The site on this target, thioredoxin domain-containing protein 17 from Endopterygota, posed a problem of mixed chemistry. Leucine, isoleucine, phenylalanine and methionine side chains lay among arginines and acidic residues, so an antibody Fv had to cover greasy surface while accommodating charges of both signs.

Target sequence: MVVTHNVKGYDEFTKKMEELENGDEPVHVLFSGGKDEKGESWCPYCVKAEPVIHDALKKAPGNSHFVHVDVGERAYWKDLNCPFRKDPNTHLIFLPTLLRWKRPQRLDGERCSNQDLVEMMFEDED

Starting design: VH: QVQLQQSGSELVRPGASVKLSCKASGYTFTSSEMHWVKQRPGQGLEWIGTISLLLGSSYYDEKFKNKATLTVDTSSSTAFMQLSSLTSEDSAVYFCTRYVYDKGSNALRDYWGQGTLVTVSA VL: QAVVTQESALTTSPGETVTLTCRSSTGKVTRRLFVNWVQEKPDHFFTGLIGDNFKKYPGVPARFSGSLIGHKAALTITGAQTEDESVYFCALQYRLRRVFGGGTKLTVL

Predicted starting complex, target first:
């Protein structure tokens, strides 16, 4: 069973990642734009990717973690001082971003809406 | 279709700066990054960095972060790379390359500019 | 950081099958490194062949195929032709970086 975590903003993100630091289980992280007052993400590529990622999680190994990070409002994201852009573990330059925590695997943008690529990111490969 | 047109060759003196351009055409809103690559004779390809064509945020290889500065003019879909404090080690052909999701192959496809020769002459 | 290694040169003949390899200093080349193969034709003309490991781009001849063999990525040309004489680069994706191999000069005689 995939363990899902939902965090909002940089402080919750860093706290959650610290909690997961010492485990040996795979940790996948999705960064997406926050939801507006109508409940829809301001990030159209994130909206497009979300159902694909949700479906692909059904194929993830039961011992993996999935962390969904709401990076906040559009204005916060576009600020040059946004901590998600400066963090050496993320260096976010666009949304959505799906990465494997502290590993080289990373999907950005429209690749996050490609079912085959997203499923491959969650698969355990020896 | 997707094309990248780079600025013409440069002959510059040591210590100077040069600014190279790369204009993207056939641009789609699904592509958001431009990469820069260096090729010296007899050397392979060296990745310099990437920049979001939408947001202008950039990320550099450690070797180049004090050498290269990437910028973008989003209204004209033109990316720029400034090389500073030029030395003979900077003489090379520089490429912009863009990765665009291609629905025909269902893969991220790399497109390459024609290259800009920079010659640093003592 | 990762060092990507390719054969420096290979020679083949028209009609022969040739395989170029691409290995990483970090270990096994997996599908999650999203192998790219790029051809450099004379006068610095770069054109992509294969992306996301195995996906041939439109217009790339059927004789080209990408694969993962053992711990390496491979580009196979089945029935090489004289126009295939080029330098071929692989690239692996490490987070935001593209790490290129040194390139393989393929000679077809």
């Amino acid at each position: 069973m995939v363990v899902t975590h939902n965090v909002k903003g940089y402080d919750e993100f860093t706290k959650k990642m610290e909690e997961l630091e010492n485990g040996d289980e795979p940790v996948h992280v999705l960064f997406s734009g926050g939801k507006d007052e109508k409940g829809e993400s301001w990030c159209p590529y994130c909206v497009k990717a979300e159902p694909v990622i949700h479906d692909a999680l059904k194929k993830a190994p039961g011992n993996s973690h999935f962390v969904h990070v709401d990076v906040g409002e559009r204005a916060y994201w576009k600020d040059l001082n946004c901590p998600f852009r400066k963090d050496p573990n993320t260096h976010l330059i666009f949304l959505p971003t799906l990465l494997r925590w502290k590993r080289p695997q990373r999907l950005d943008g429209e690749r996050c809406s490609n079912q085959d690529l997203v499923e491959m990111m969650f698969e355990d490969e020896d | 279709q997707v094309q990248l047109q780079q600025s013409g060759s440069e002959l510059v003196r040591p210590g100077a700066s040069v600014k190279l351009s790369c204009k993207a055409s056939g641009y789609t809103f699904t592509s958001s990054e431009m990469h820069w690559v260096k090729q010296r004779p007899g050397q392979g390809l060296e990745w310099i960095g990437t920049i979001s064509l939408l947001l202008g945020s950039s990320y550099y290889d450690e070797k180049f972060k004090n050498k290269a500065t990437l910028t973008v003019d989003t209204s004209s879909s033109t990316a720029f790379m400034q090389l500073s404090s030029l030395t003979s080690e900077d003489s090379a052909v520089y490429f912009c390359t863009r990765y665009v999701y291609d629905k025909g192959s269902n893969a991220l496809r790399d497109y390459w500019g024609q290259g800009t020769l920079v010659t640093v002459s003592a | 950081q990762a060092v990507v290694t390719q054969e420096s040169a290979l020679t083949t003949s028209p009609g022969e099958t040739v395989t170029l390899t691409c290995r990483s200093s970090t270990g096994k080349v997996t599908r999650r490194l999203f192998v790219n193969w790029v051809q450099e034709k004379p006068d610095h003309f770069f054109t992509g062949l294969i992306g996301d490991n195995f996906k041939k781009y439109p217009g790339v001849p059927a004789r080209f195929s990408g694969s993962l063999i053992g711990h390496k990525a491979a580009l196979t040309i089945t029935g090489a032709q004289t126009e295939d004489e080029s330098v071929y680069f692989c690239a692996l994706q490490y987070r935001l970086r593209r790490v290129f191999g040194g390139g393989t000069k393929l000679t077809v005689l």

Every structure here, and every gain, loss or tie in binding, was computed rather than measured. Numbering runs sequentially along each chain. Binder residues are marked heavy or light, and unmarked residues belong to the target.

The first round tried heavy T30R/Y101N. Heavy Thr30 grazed Tyr45, while heavy Tyr101 lay against Glu110, Arg111 and Asn114 and hydrogen-bonded to the last. The pair likely left complex formation about unchanged, and the starting design remained the running best. The arginine found no lasting partner and the asparagine only brushed Glu110. The tyrosine's contacts may have been dispensable, or offset by new packing on Ile93, Phe94 and Glu110.

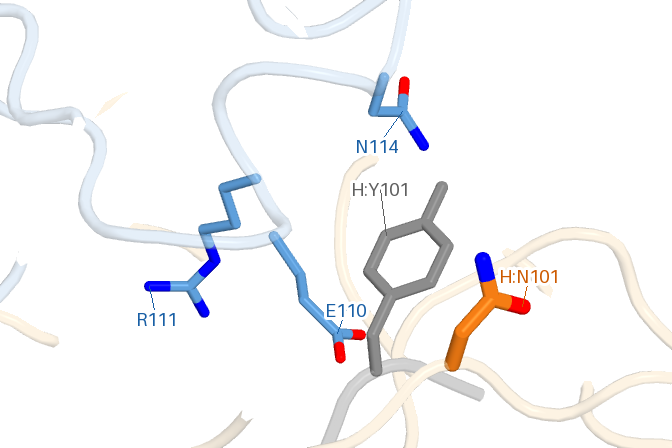
Heavy Y101N is shown with Glu110, Arg111 and Asn114, with the old side chain gray, the new one orange and target residues blue, as in all close-ups. Each close-up shows one of several predicted models, with close polar atoms joined by dashes; the text goes by what most predictions agree on, which may be fewer bonds.

Round two combined heavy L108I with light K28R. Heavy Leu108 rested against Arg111, and light Lys28 skimmed Asp126. In this variant, the predicted bond with the target was weaker than in the running best. Both new residues kept their predecessors' contacts, which left the drop largely unexplained, although heavy Tyr101 lost its hold on Arg111 and its hydrogen bond to Asn114.

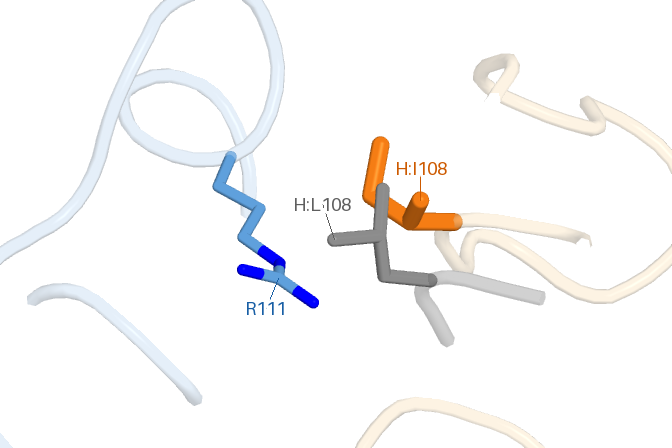
Heavy L108I is shown beside Arg111.

Round three paired heavy L108K, again replacing the leucine against Arg111, with light D52F. Light Asp52 formed a salt bridge with Arg111 and touched Leu117. The computed call on binding was neutral, and the pair was not kept. The lysine made no stable contact, while the phenylalanine lay against Arg111 and Leu117. Its packing, with a new hydrogen bond from light Asn53 to Asp116, may have made up for the lost salt bridge.

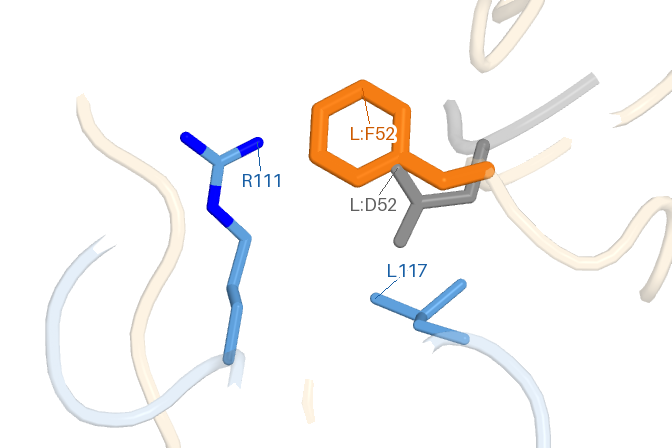
Light D52F is shown with Arg111 and Leu117.

Round four made the single substitution light N53F, where the asparagine had only glancing contact with Met120. In this model, it appeared to leave the binder far worse at binding the target. No reliable bound arrangement emerged, so there were no new contacts to read. The position may have needed a small polar residue despite the nearby methionine.

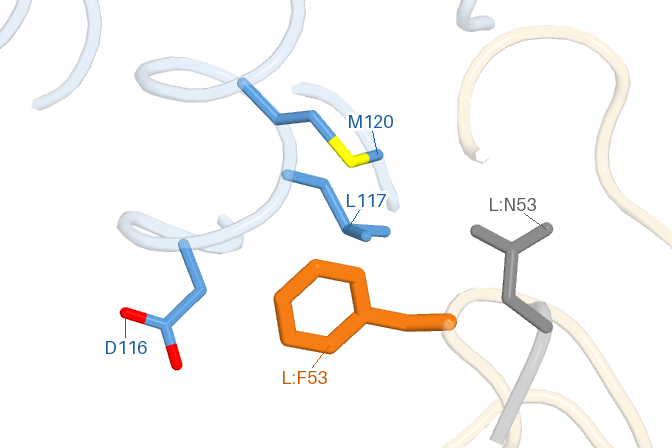
Light N53F is laid onto the earlier design's pose near Asp116, Leu117 and Met120.

Round five joined heavy Y59K with light F34Y. Heavy Tyr59 leaned on His91, and light Phe34 sat against Leu107 and Met120. Together they likely disfavored complex formation severely, and the model could not place the binder with confidence. A hydroxyl pushed into nonpolar surroundings could have been costly, but so could the loss of the ring beside His91.

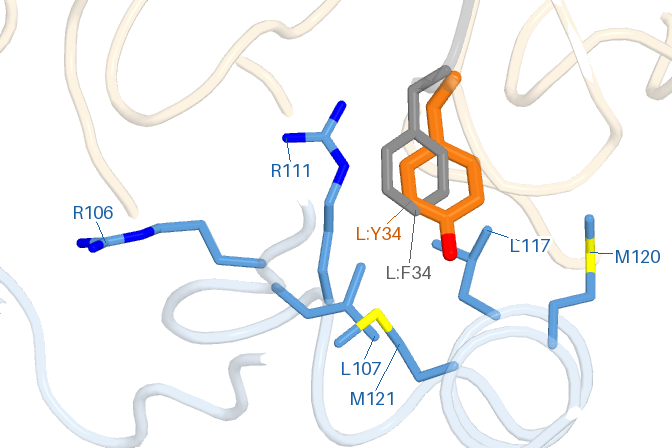
Light F34Y is shown among Leu107, Arg111, Leu117, Met120 and Met121.

Round six tested light R31L/N53V. Light Arg31 lay along Met120 and formed a salt bridge with Glu123, and light Asn53 just reached Met120. This variant's predicted bond with the target was far weaker than that of the running best, with no trustworthy pose. Losing the salt bridge was a plausible cause, but so was putting another hydrophobic residue at light position 53.

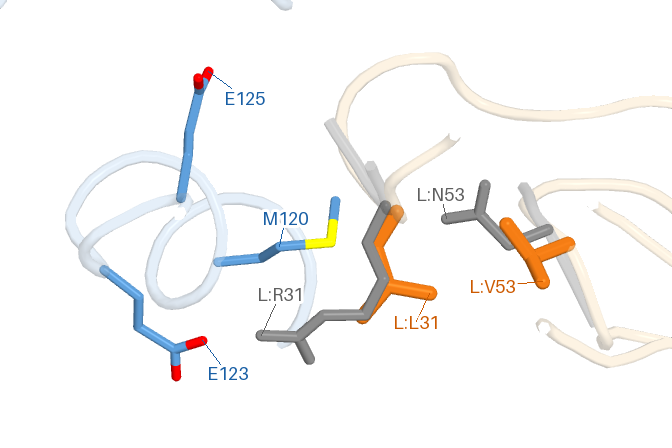
Light R31L/N53V is shown with Met120, Glu123 and Glu125.

Round seven introduced light L96D, replacing a leucine that nestled against Ile93 and Arg106. Its computed effect on binding was strongly unfavorable, and no convincing complex formed. Although an aspartate might have paired with Arg106, the position probably depended on nonpolar contact. Burying a carboxylate against isoleucine carries a high desolvation cost.

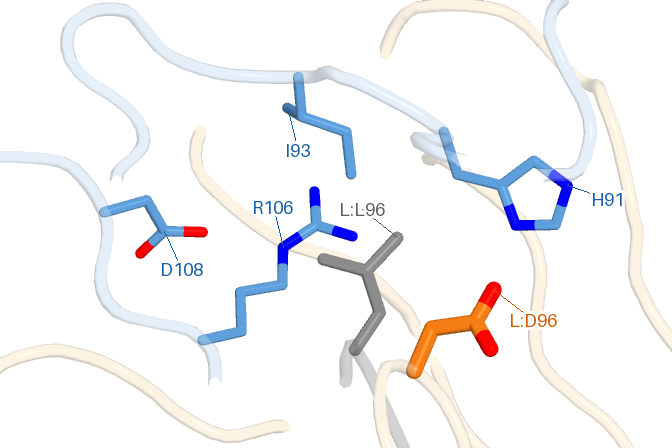
Light L96D is shown with His91, Ile93, Arg106 and Asp108.

Round eight tried light R95G. The arginine hydrogen-bonded to the backbone of Asn89, touched Pro104 and made a backbone-to-backbone hydrogen bond with it, and sat close to the like-charged Arg106. In the model, the substitution left the binder better at binding the target, and it became the running best. Glycine kept the backbone bond to Pro104, and elsewhere heavy Lys103 gained a salt bridge with Glu110 while nearing Lys48. Relief of the repulsion from Arg106 plausibly outweighed the side-chain contacts given up.

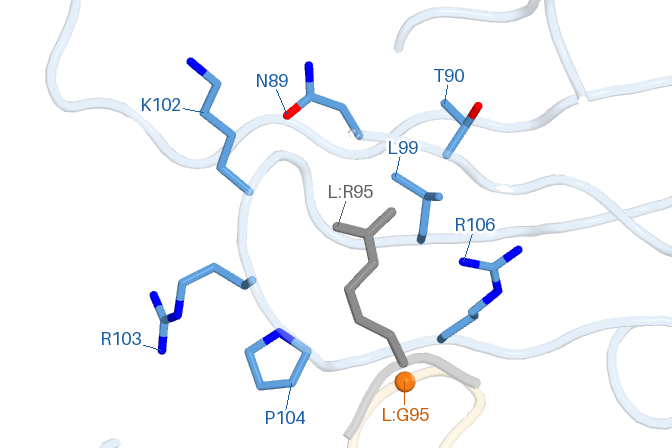
Light R95G is shown with Asn89, Pro104 and Arg106.

Round nine combined heavy S52A with light L33R. Heavy Ser52 lightly touched Ile93 and Phe94, and light Leu33 by then had no persistent target contact. The pair likely favored complex formation and was carried forward. The alanine settled against Phe94, while the arginine only skimmed Pro104 and Gln105, and light Gln93 gained a hydrogen bond to the Arg106 backbone. Removing a hydroxyl beside a hydrophobic patch made chemical sense, though the two substitutions were not separated.

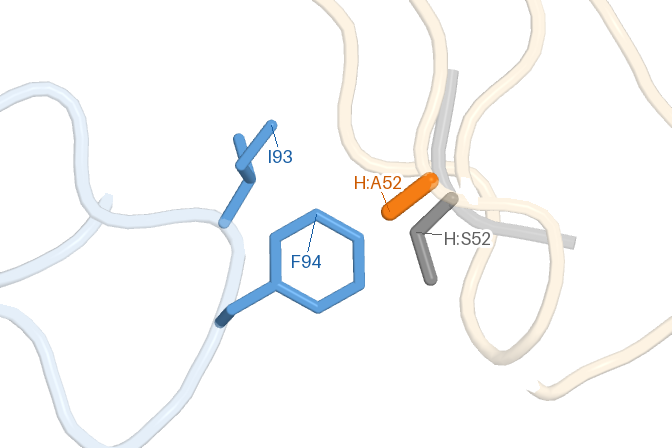
Heavy S52A is shown with Ile93 and Phe94.

Round ten made light F34K. In the running best, this phenylalanine was surrounded by Leu107, Arg111, Leu117 and Met121. The variant was predicted to hold the target far more weakly, and no credible pose was found. Lysine presumably failed to replace the ring's packing while bringing positive charge into a greasy pocket beside Arg111.

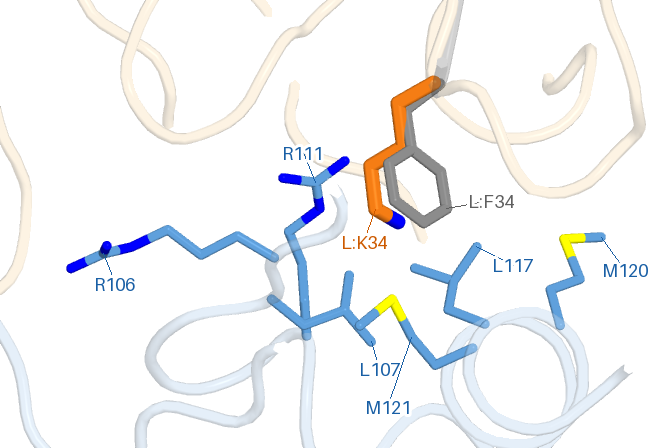
Light F34K is laid onto the earlier design's pose among Leu107, Arg111, Leu117 and Met121.

Round eleven replaced the same ring in the same pocket through light F34I. The computed call on binding was strongly unfavorable. Isoleucine still reached Arg111 and Leu117 but not Leu107 or Met121. Hydrophobicity alone was apparently insufficient, and with the lysine and tyrosine variants, this suggested a pocket suited to a broad, wholly nonpolar ring.

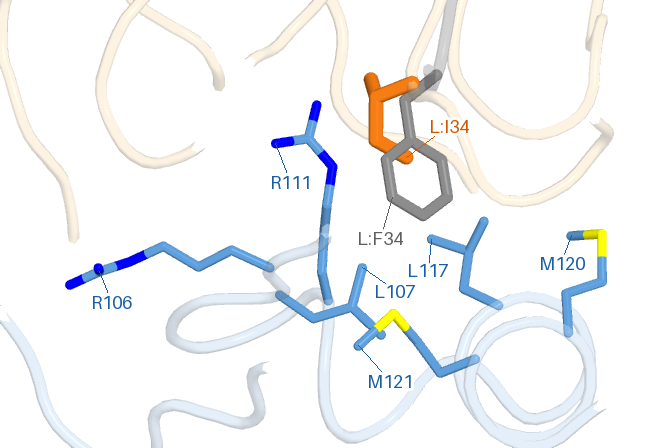
Light F34I is shown among Leu107, Arg111, Leu117 and Met121.

Round twelve tried light R33G, removing the arginine that skimmed Pro104 and Gln105. The modelled binder appeared no better or worse at binding the target, so the arginine stayed. Glycine made no lasting contact, implying that the arginine side chain contributed little. The gain in round nine may therefore have come from heavy Ala52, or from removing light Leu33.

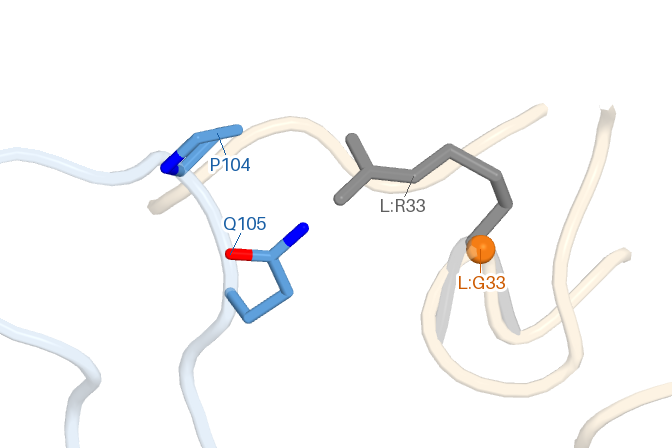
Light R33G is shown with Pro104 and Gln105.

Round thirteen tested light T30P/K55R. Light Thr30 brushed Glu125 and Asp126, and light Lys55 made slight contact with Asp116. The pair likely disfavored complex formation by a wide margin. The arginine did form a salt bridge with Asp116, but the proline held no contact, and light Arg32 lost its hydrogen bond to the Met120 backbone. Proline may have distorted that loop, though neither substitution was tested alone.

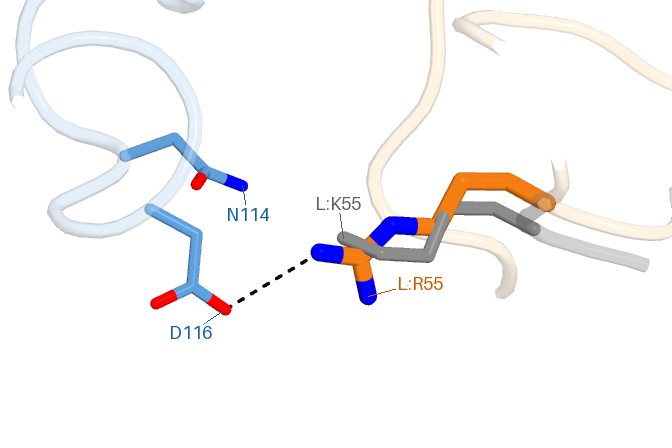
Light K55R is shown with Asn114 and Asp116.

Round fourteen made heavy S57V/L108T. Heavy Ser57 hydrogen-bonded to Arg85 and touched Ile93, while heavy Leu108 rested on Arg111. The predicted bond with the target was stronger in this variant, which became the running best. Valine lay against both Arg85 and Ile93, and threonine kept contact with Arg111 while adding a hydrogen bond to it. Heavy Tyr27 also bonded to Glu110, as heavy Tyr101 let go of the target. Either better nonpolar cover of Ile93 or a polar partner for Arg111 could have supplied the gain.

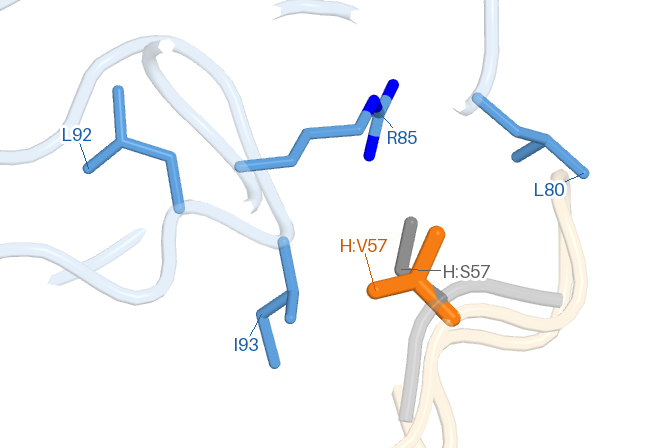
Heavy S57V is shown with Leu80, Arg85, Leu92 and Ile93.

Round fifteen introduced heavy S31Q, where the serine grazed Tyr45 and Phe94. Its effect on binding was computed to be neutral, and it was not adopted. Glutamine packed against both rings and hydrogen-bonded to the Leu95 backbone. Heavy Tyr101 regained contacts, while heavy Tyr27 lost its bond to Glu110. The added contacts did not explain the tie, unless ordering a flexible polar side chain cost what they returned.

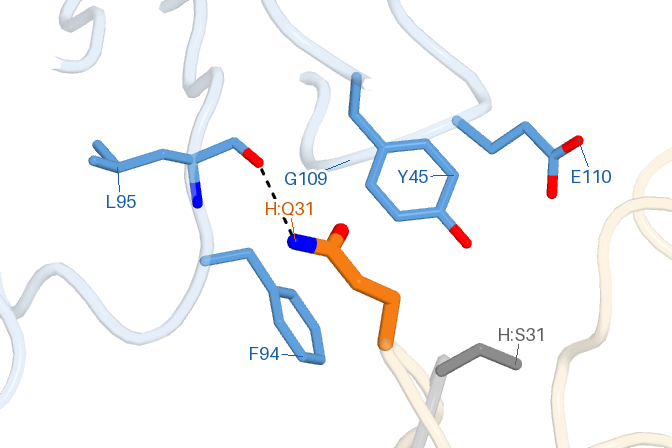
Heavy S31Q is shown with Tyr45, Phe94 and Leu95.

Round sixteen paired heavy T50M with light N53L. Heavy Thr50 just reached Ile93, as light Asn53 did Met120. In this model, the pair appeared to leave the binder much worse at binding the target. Methionine met Ile93, but heavy Ala52 lost that contact and heavy Leu55 left Lys78, while the new leucine found no steady partner. Crowding by methionine was possible, yet every variant with a hydrophobic residue at light position 53 had fared badly.

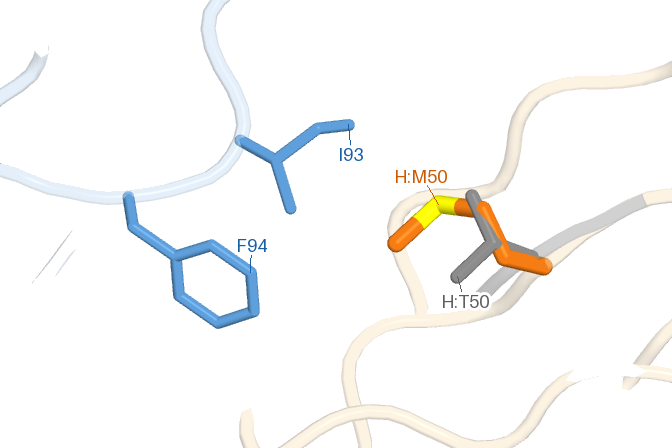
Heavy T50M is shown with Ile93 and Phe94.

The overall best was the design from round fourteen, carrying heavy S52A/S57V/L108T and light L33R/R95G. It was predicted to bind far better than the starting design, with a confidently modelled interface.

Final design: VH: QVQLQQSGSELVRPGASVKLSCKASGYTFTSSEMHWVKQRPGQGLEWIGTIALLLGVSYYDEKFKNKATLTVDTSSSTAFMQLSSLTSEDSAVYFCTRYVYDKGSNATRDYWGQGTLVTVSA VL: QAVVTQESALTTSPGETVTLTCRSSTGKVTRRRFVNWVQEKPDHFFTGLIGDNFKKYPGVPARFSGSLIGHKAALTITGAQTEDESVYFCALQYGLRRVFGGGTKLTVL

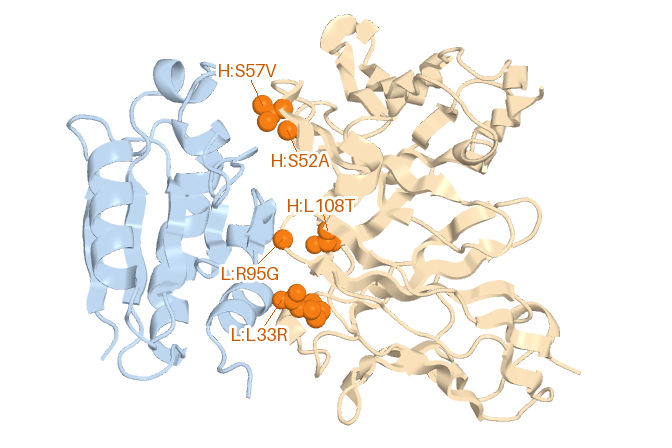
The final complex is shown with the target pale blue, the binder pale orange and side chains that differ from the start as orange spheres.

The predictions favored two hydrophobic anchors: light Phe34 in the pocket of Leu107, Leu117, Met120 and Met121, and light Leu96 against Ile93 and Arg106. Around Ile93 and Phe94 they favored compact nonpolar residues at heavy positions 52 and 57, and beside Arg111 a small hydrogen-bonding residue at heavy position 108, although all three arrived in paired substitutions. Light position 95 did better with glycine, which kept the backbone bond to Pro104 without setting a positive charge near Arg106.

The best model also used light Arg31, Arg32 and Lys55 along the acidic stretch from Asp116 to Glu125, and light Asp52 and Gln93 against Arg111. Light position 33 and heavy positions 31 and 101 looked more tolerant. The predictions argued against charge at either anchor, a smaller side chain at light position 34, and hydrophobic replacements for light Asn53, which was best left alone despite its slight contact. Less certainly, they also argued against proline at light position 30.